Researcher: The target is DNA recombination-mediator protein A, or one domain of it: MSQSIDLINNIDTLAQELATIQQTGSKRIAMLGSRHVPITHQNLIEMMTYALVLAGNRIITSGATGINSAAIKGAMRADPNALTVILPQSLERQPLESRQQLEQVMHLVENPSNDGLSLAEASYLCNKEIISRCQQLICFAYHDSRTLLQTCRDAEEQRKVVTLFYFD

The starting minibinder is: SLDDLLAELFDIDKDSDEFKKLKAILIAFLALTSLAAEANVFVVYDDKDDQFSFARRPGNAKIDLKADDIEKAQEKIEELAKQ

In silico complex, binder last:
């Protein structure tokens, strides 16, 4: 007779379970996603990223609002040394509210040579750099986010592991 | 603790049914992320029906994943990885 097992009683053991599931090796995980997402989803991403860093992973993301900002919060809460943020342009080009968060990031990579490009062009180059540095891309796409879906296809073509959470 | 942080971020009681559901969703996301990495399986979450679907190269399979079905989702992902 097959058995239904409720194996999870306490979130405090979650990091130990993740380390067992993900194996012991450190992974470089890119976290990218939509800017306009509900706060409840942002809170889940913050928690998820926190747990991933506690399990020994490193996080690479960009500086946009929404999912990327939530990933920054979660990684910073766990271990700021495990977080790298790559900006499409200079920090000066970021909106004021994003700048306040980004100024606290220990490993911030700016791309001021791209300040003359459109944000779309700069973001495309930035996304390609982010996925080139990762072993896995975790993407949270909301609505018809064609740019994020293209980034997922680019990562798959580069033989990265892609995990896509699509919110419709 | 992770429980305290979850309760704080969502402003909910750790003894509530809502806390239990959110914790199970978080665990499902983390478990699926790890299993997909091991199995090289494309995971799609559809929040309209609160369902996960999983794809390997030729097609998609959907699993109706709820908080208490994490073991079933894990088994399904492992099954897809063998294809």
């Amino acid at each position: 007779m097959s058995q239904s097992i409720d194996l999870i009683n306490n979130i405090d053991t979650l990091a130990q379970e993740l380390a067992t599931i993900q194996q012991t090796g450190s992974k470089r995980i890119a976290m990218l996603g939509s800017r306009h997402v509900p706060i409840t989803h942002q809170n889940l991403i913050e928690m998820m990223t926190y747990a991933l860093v506690l399990a020994g992973n490193r996080i690479i993301t960009s500086g946009a609002t929404g999912i990327n900002s939530a990933a920054i919060k979660g990684a910073m809460r766990a271990d700021p040394n495990a977080l790298t943020v790559i900006l499409p342009q200079s920090l000066e080009r970021q909106p004021l509210e994003s700048r306040q968060q980004l100024e606290q990031v220990m490993h911030l990579v700016e791309n001021p040579s791209n300040d003359g490009l459109s944000l779309a062009e700069a973001s495309y180059l930035c996304n390609k750099e982010i996925i080139s540095r990762c072993q896995q891309l975790i993407c949270f796409a909301y609505h018809d986010s064609r740019t994020l879906l293209q980034t997922c296809r680019d990562a798959e073509e580069q033989r990265k592991v892609v995990t896509l959470f699509y919110f419709d | 603790s992770l429980d305290d942080l979850l309760a704080e971020l969502f402003d909910i009681d750790k003894d509530s049914d809502e806390f239990k559901k959110l914790k199970a969703i978080l665990i499902a996301f983390l478990a699926l992320t790890s299993l997909a990495a091991e199995a090289n399986v494309f995971v799609v979450y559809d929040d309209k029906d609160d369902q996960f679907s999983f794809a390997r190269r030729p097609g998609n399979a959907k699993i109706d994943l709820k908080a208490d079905d994490i073991e079933k989702a894990q088994e399904k992902i492992e099954e897809l990885a063998k294809q």

Modeller: All structures and outcomes here come from computation, not experiment.

Researcher: The first trial changes binder Asp3 to Gly, Ser34 to Lys and Ile70 to Met. I need something at least as good as the start. Does this clear that bar?

Modeller: Yes, it is predicted to match it. On helix 2, Lys34 rests against target Leu18, Ile21 and Gln22, which serine only grazes, without evident benefit. Position 3 stays peripheral, and position 70 has no lasting contact. The starting design stays.

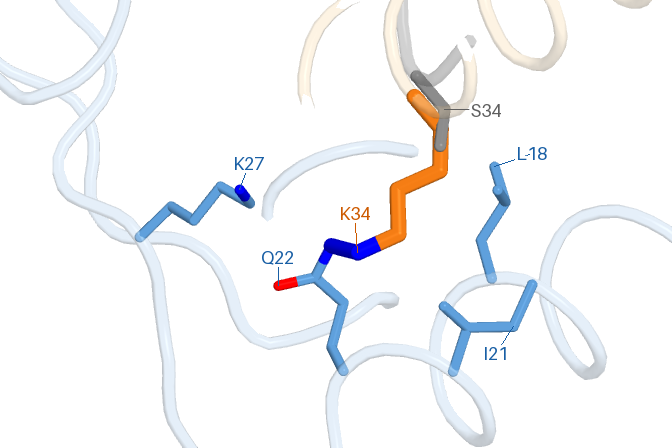
Ser34 to Lys, with the old side chain gray, the new one orange, and target Leu18, Ile21 and Gln22 blue. In every panel, a dashed line is a polar contact in that particular model; a bond that most other predictions lack is treated as absent in the text.

Researcher: How would you describe the impact of Ala37 to Trp with Asp47 to Gly?

Modeller: Strongly positive, by prediction. Ala37 hardly reaches target Gln136 and Val161, whereas tryptophan's broad ring lies against both, plus Lys27 and Gln135. In a binder loop, Gly47 trades a faint contact with target His41 for a backbone hydrogen bond to Tyr166. The pose shifts, and binder Tyr45 gains a backbone bond to target Leu164. Either change could be responsible, and both carry forward.

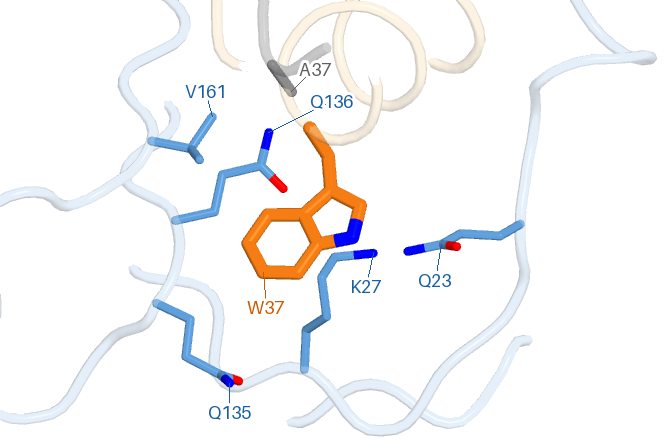
Ala37 to Trp, with target Lys27, Gln135, Gln136 and Val161.

Researcher: With Phe52 to Val and Arg57 to Met, does the binder retain less affinity than the best design so far?

Modeller: No, it is predicted to hold more. Loop residue Arg57 hydrogen-bonds to the target backbone at Arg159 and Lys160, while methionine merely brushes Glu156. Position 52 has no stable contact either way. The binder repositions, but these contacts don't explain the gain. Both changes are kept.

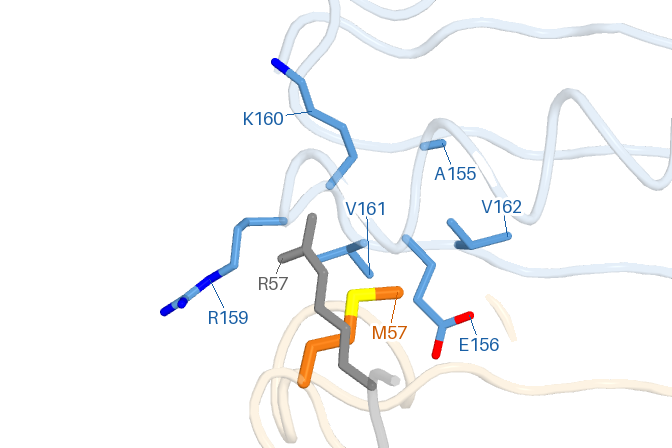
Arg57 to Met, with target Glu156, Arg159 and Lys160.

Researcher: Does a variant with Leu2 to Phe, Leu5 to Glu and Phe29 to Met measure up to the best design so far?

Modeller: Yes, and surpasses it in predicted binding. On helix 1, Phe2 adds target Ala51 to its contacts with Met47 and Tyr50. Glu5 gives up target Met47 but hydrogen-bonds to Tyr50 and forms a salt bridge with Arg77, polar partners that leucine can only lean against. Flexible Met29 keeps target Met48, Phe140 and Phe165, exchanging Phe167 for Leu44. All three carry forward and share the credit.

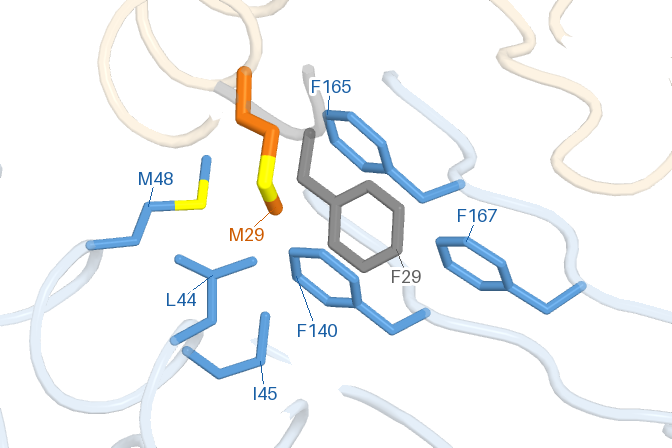
Phe29 to Met, with target Leu44, Met48, Phe140, Phe165 and Phe167.

Researcher: What is the impact of Leu6 to Phe with Val41 to Leu?

Modeller: Negligible, the predictions suggest. Phe6 reaches target Leu44 as well as Met47, but the pose moves and binder Leu26 and Met29 lose Leu44, perhaps cancelling the gain. Loop position 41 still only skims the target. Neither change is kept.

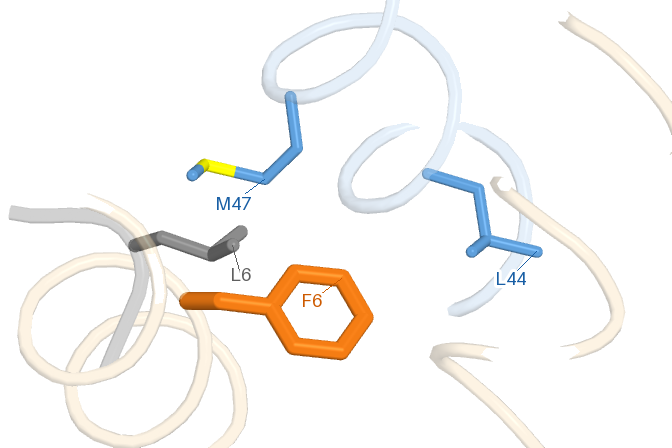
Leu6 to Phe, with target Leu44 and Met47.

Researcher: Do Lys21 to Glu, Leu26 to Phe and Arg56 to Lys leave less affinity?

Modeller: Yes, far less, as modelled. Leu26, on helix 2, nestles against target Leu44, Met47 and Met48. Phenylalanine loses Leu44, and binder Leu30 loses target Met48, suggesting the ring fits poorly. Position 21 has no persistent contact, and Lys56 drops a marginal one with target Glu156. No single change is isolated.

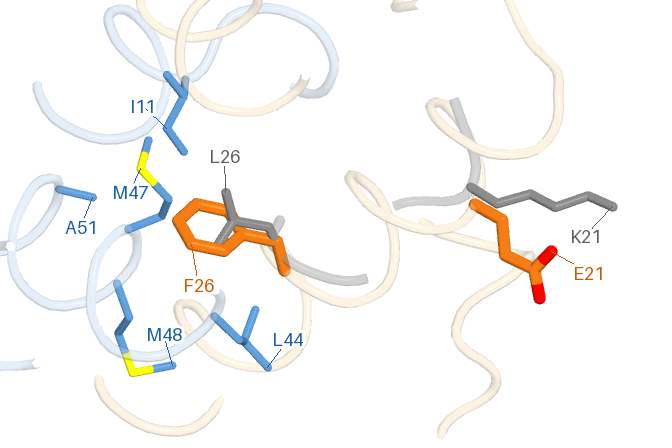
Leu26 to Phe and Lys21 to Glu, with the old binder laid onto the new pose beside target Leu44, Met47 and Met48.

Researcher: Does Leu6 to Met with Lys21 to Gln meet the standard of the best design so far?

Modeller: Yes, its computed binding is about equal. Methionine, also hydrophobic, keeps leucine's contact with target Met47 in a shifted pose, and Gln21 just grazes target Ile8. Neither is adopted.

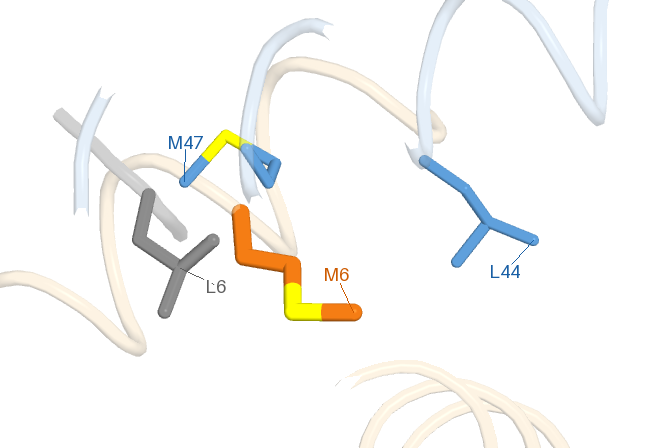
Leu6 to Met, with target Leu44 and Met47.

Researcher: How do Leu32 to Trp and Leu35 to Ile affect binding?

Modeller: Negatively, according to the prediction. Both leucine and tryptophan at 32 lie against target Phe165, and position 35 has no regular partner either way. Tryptophan may be too bulky, but the contacts don't show a cause.

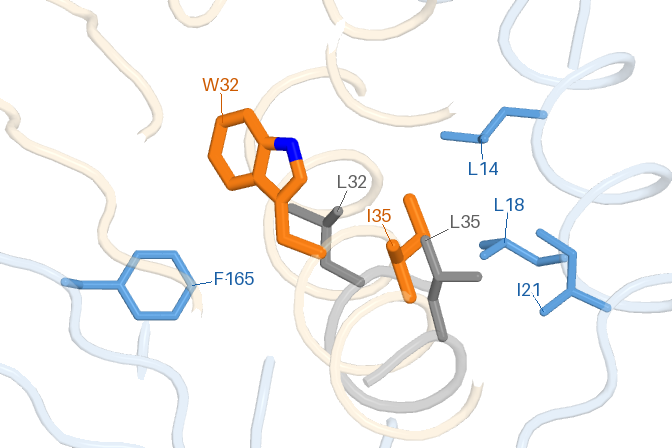
Leu32 to Trp and Leu35 to Ile, with target Leu14, Leu18, Ile21 and Phe165.

Researcher: Does the variant with Glu5 to His and Glu38 to Leu retain less affinity?

Modeller: Yes, it is expected to retain much less. His5 touches target Met47 and Tyr50 and hydrogen-bonds to Arg77, but glutamate's salt bridge and its bond to Tyr50 are gone. Position 38 meets target Ile21 either way. The lost charge pair is the likelier cause, though both changes remove an acid.

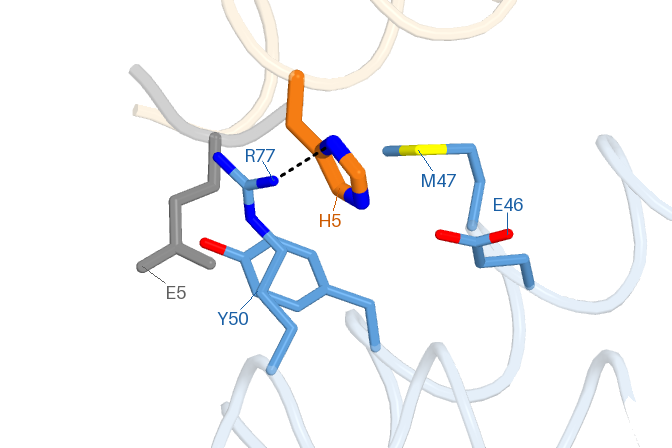
Glu5 to His, with target Met47, Tyr50 and Arg77.

Researcher: Is Leu9 to Asp with Ala24 to Phe at least as good as the best design so far?

Modeller: No, predicted binding falls far short. Leu9 sits against target Asn43, Glu46 and Met47. Aspartate bonds to Asn43's backbone and pairs with Arg77, but brings negative charge beside Glu46, and repulsion plausibly outweighs those gains. The pose shifts, and binder Thr33 loses target Thr163 and Phe165. Position 24 finds no lasting partner.

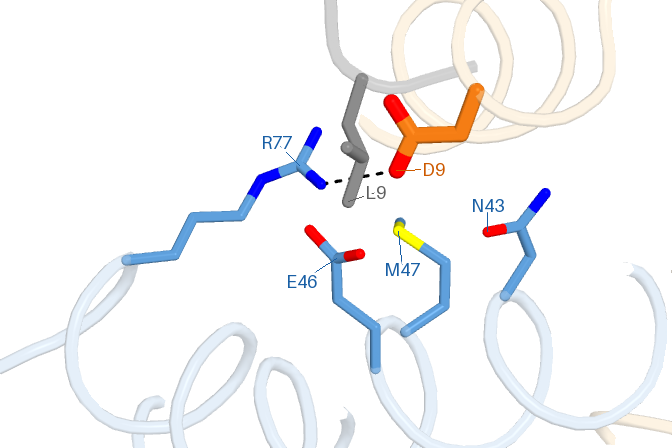
Leu9 to Asp, with target Asn43, Glu46, Met47 and Arg77.

Researcher: How would you describe the effect of Leu35 to Phe with Lys48 to Thr?

Modeller: Most likely negligible, as computed. Position 35 still doesn't engage the target, and loop residue Thr48 touches target Asp168 as lysine does. The best design so far stands.

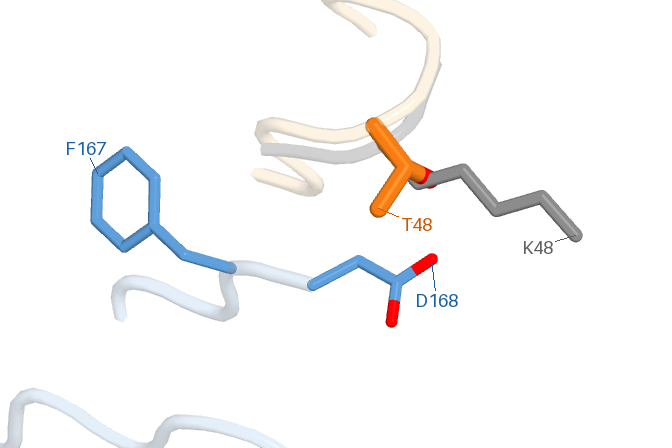
Lys48 to Thr, with the old binder laid onto the new pose beside target Phe167 and Asp168.

Researcher: Is affinity lower with Leu26 to Asp and Arg56 to Met?

Modeller: Yes, it is predicted to be far lower. The variant cannot be placed reliably, so its contacts are unknown. Burying a charge where leucine meets target Leu44, Met47 and Met48 would probably be costly. Binder Arg56 is only marginally in contact, though it changes in both trials at position 26 and could contribute.

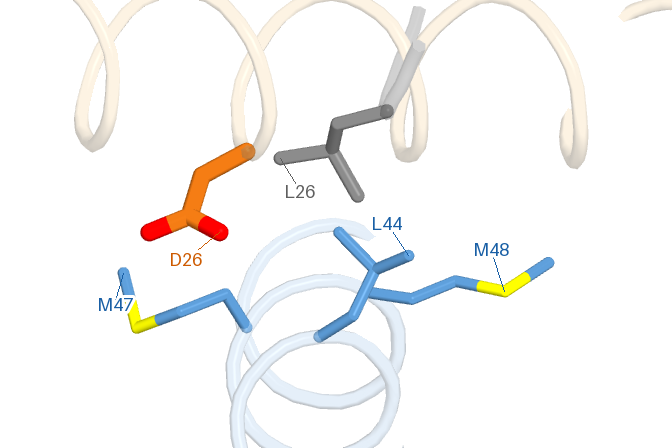
Leu26 to Asp, with the variant laid onto the earlier design's pose beside target Leu44, Met47 and Met48.

Researcher: Do Leu35 to Ser, Val43 to Arg and Ala67 to Gln together clear the bar?

Modeller: No, modelled binding falls short. Val43, on strand 1, pairs its backbone with target Val162 and Leu164 and touches Thr163. With arginine those contacts vanish, leaving a glancing one with Tyr166. The pose moves, and binder Tyr45 loses its bond to target Leu164. Positions 35 and 67 lack steady contacts, so disrupted strand pairing is the likely explanation.

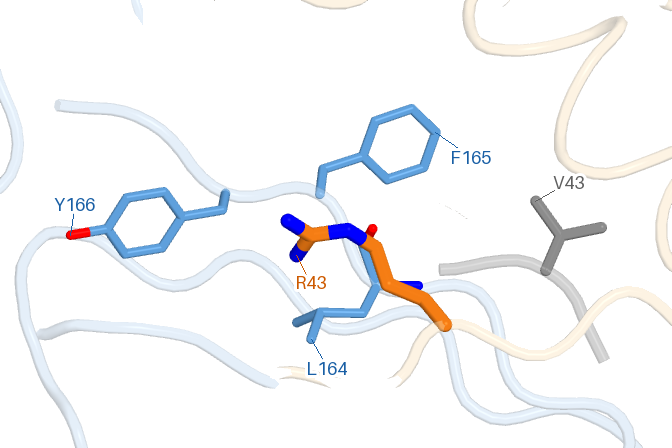
Val43 to Arg, with the old binder laid onto the new pose beside target Leu164, Phe165 and Tyr166.

Researcher: What impact do Ser34 to Gln, Asp46 to Ile and Gln74 to Arg have?

Modeller: Little or none is predicted. Gln34 meets target Ile21 more fully than serine does, again without apparent reward. Position 46 still skims target Tyr166, and position 74 stays unengaged. None carries forward.

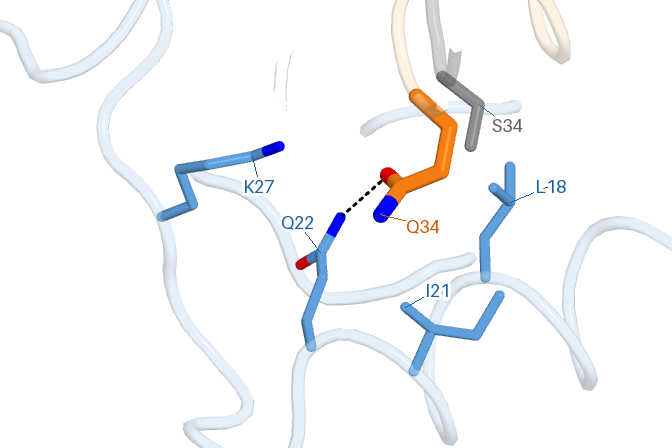
Ser34 to Gln, with the old binder laid onto the new pose beside target Leu18, Ile21 and Gln22.

Researcher: Does Phe10 to Tyr with Tyr45 to Leu retain less affinity than the best design so far?

Modeller: Yes, predicted affinity drops. Phe10 lies against target Asn43 and Leu44. In a shifted pose, tyrosine trades the Leu44 packing for Thr40 and hydrogen-bonds to both their backbones. Leu45 keeps the backbone bonds and the contacts with target Phe165 and Phe167, while binder Leu32 loses Phe165. Burying a hydroxyl or removing an aromatic ring might be the cost, but the trial can't separate them.

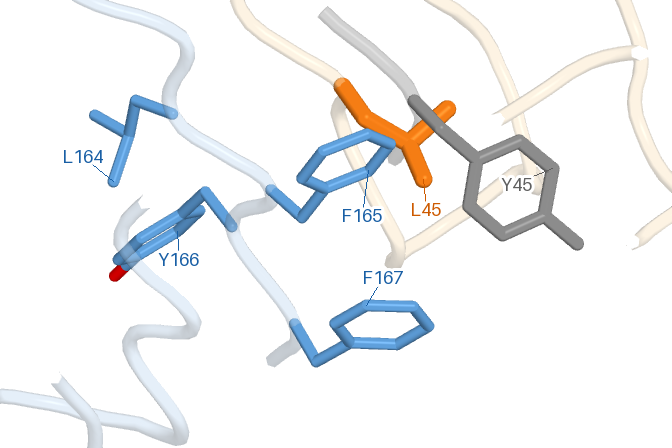
Tyr45 to Leu, with the old binder laid onto the new pose beside target Leu164, Phe165, Tyr166 and Phe167.

Researcher: Which design is best overall?

Modeller: The one from the fourth trial, carrying Phe2, Glu5, Met29, Trp37, Gly47, Val52 and Met57. Its interface is confidently modelled, and it is predicted to bind far better than the start: SFDDELAELFDIDKDSDEFKKLKAILIAMLALTSLAWEANVFVVYDGKDDQVSFARMPGNAKIDLKADDIEKAQEKIEELAKQ

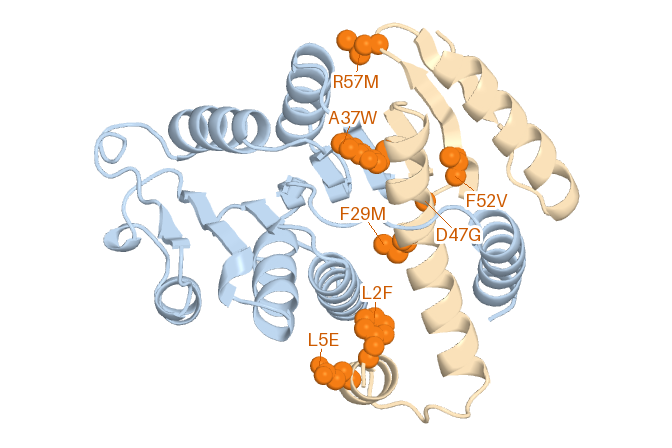
The final complex, with the target pale blue, the binder pale orange and side chains that differ from the start as orange spheres.

Researcher: What does this target want from a binder?

Modeller: The predictions favor hydrophobic side chains at binder positions 2, 6, 9, 10, 26, 29 and 30, covering the target helix around Leu44, Met47 and Met48, with Glu5 beside target Tyr50 and Arg77. They also favor a large aromatic at 37, and backbone pairing from binder Val43, Tyr45 and Gly47 to target Val162, Leu164 and Tyr166. Binder positions 6 and 34 tolerate the alternatives tried.

Because changes come in groups, individual preferences are inferences. On the binder, the predictions argue against an acid at 9, a charge or ring at 26, tryptophan at 32, arginine at 43, replacing Phe10 and Tyr45 together, and giving up the salt bridge at 5.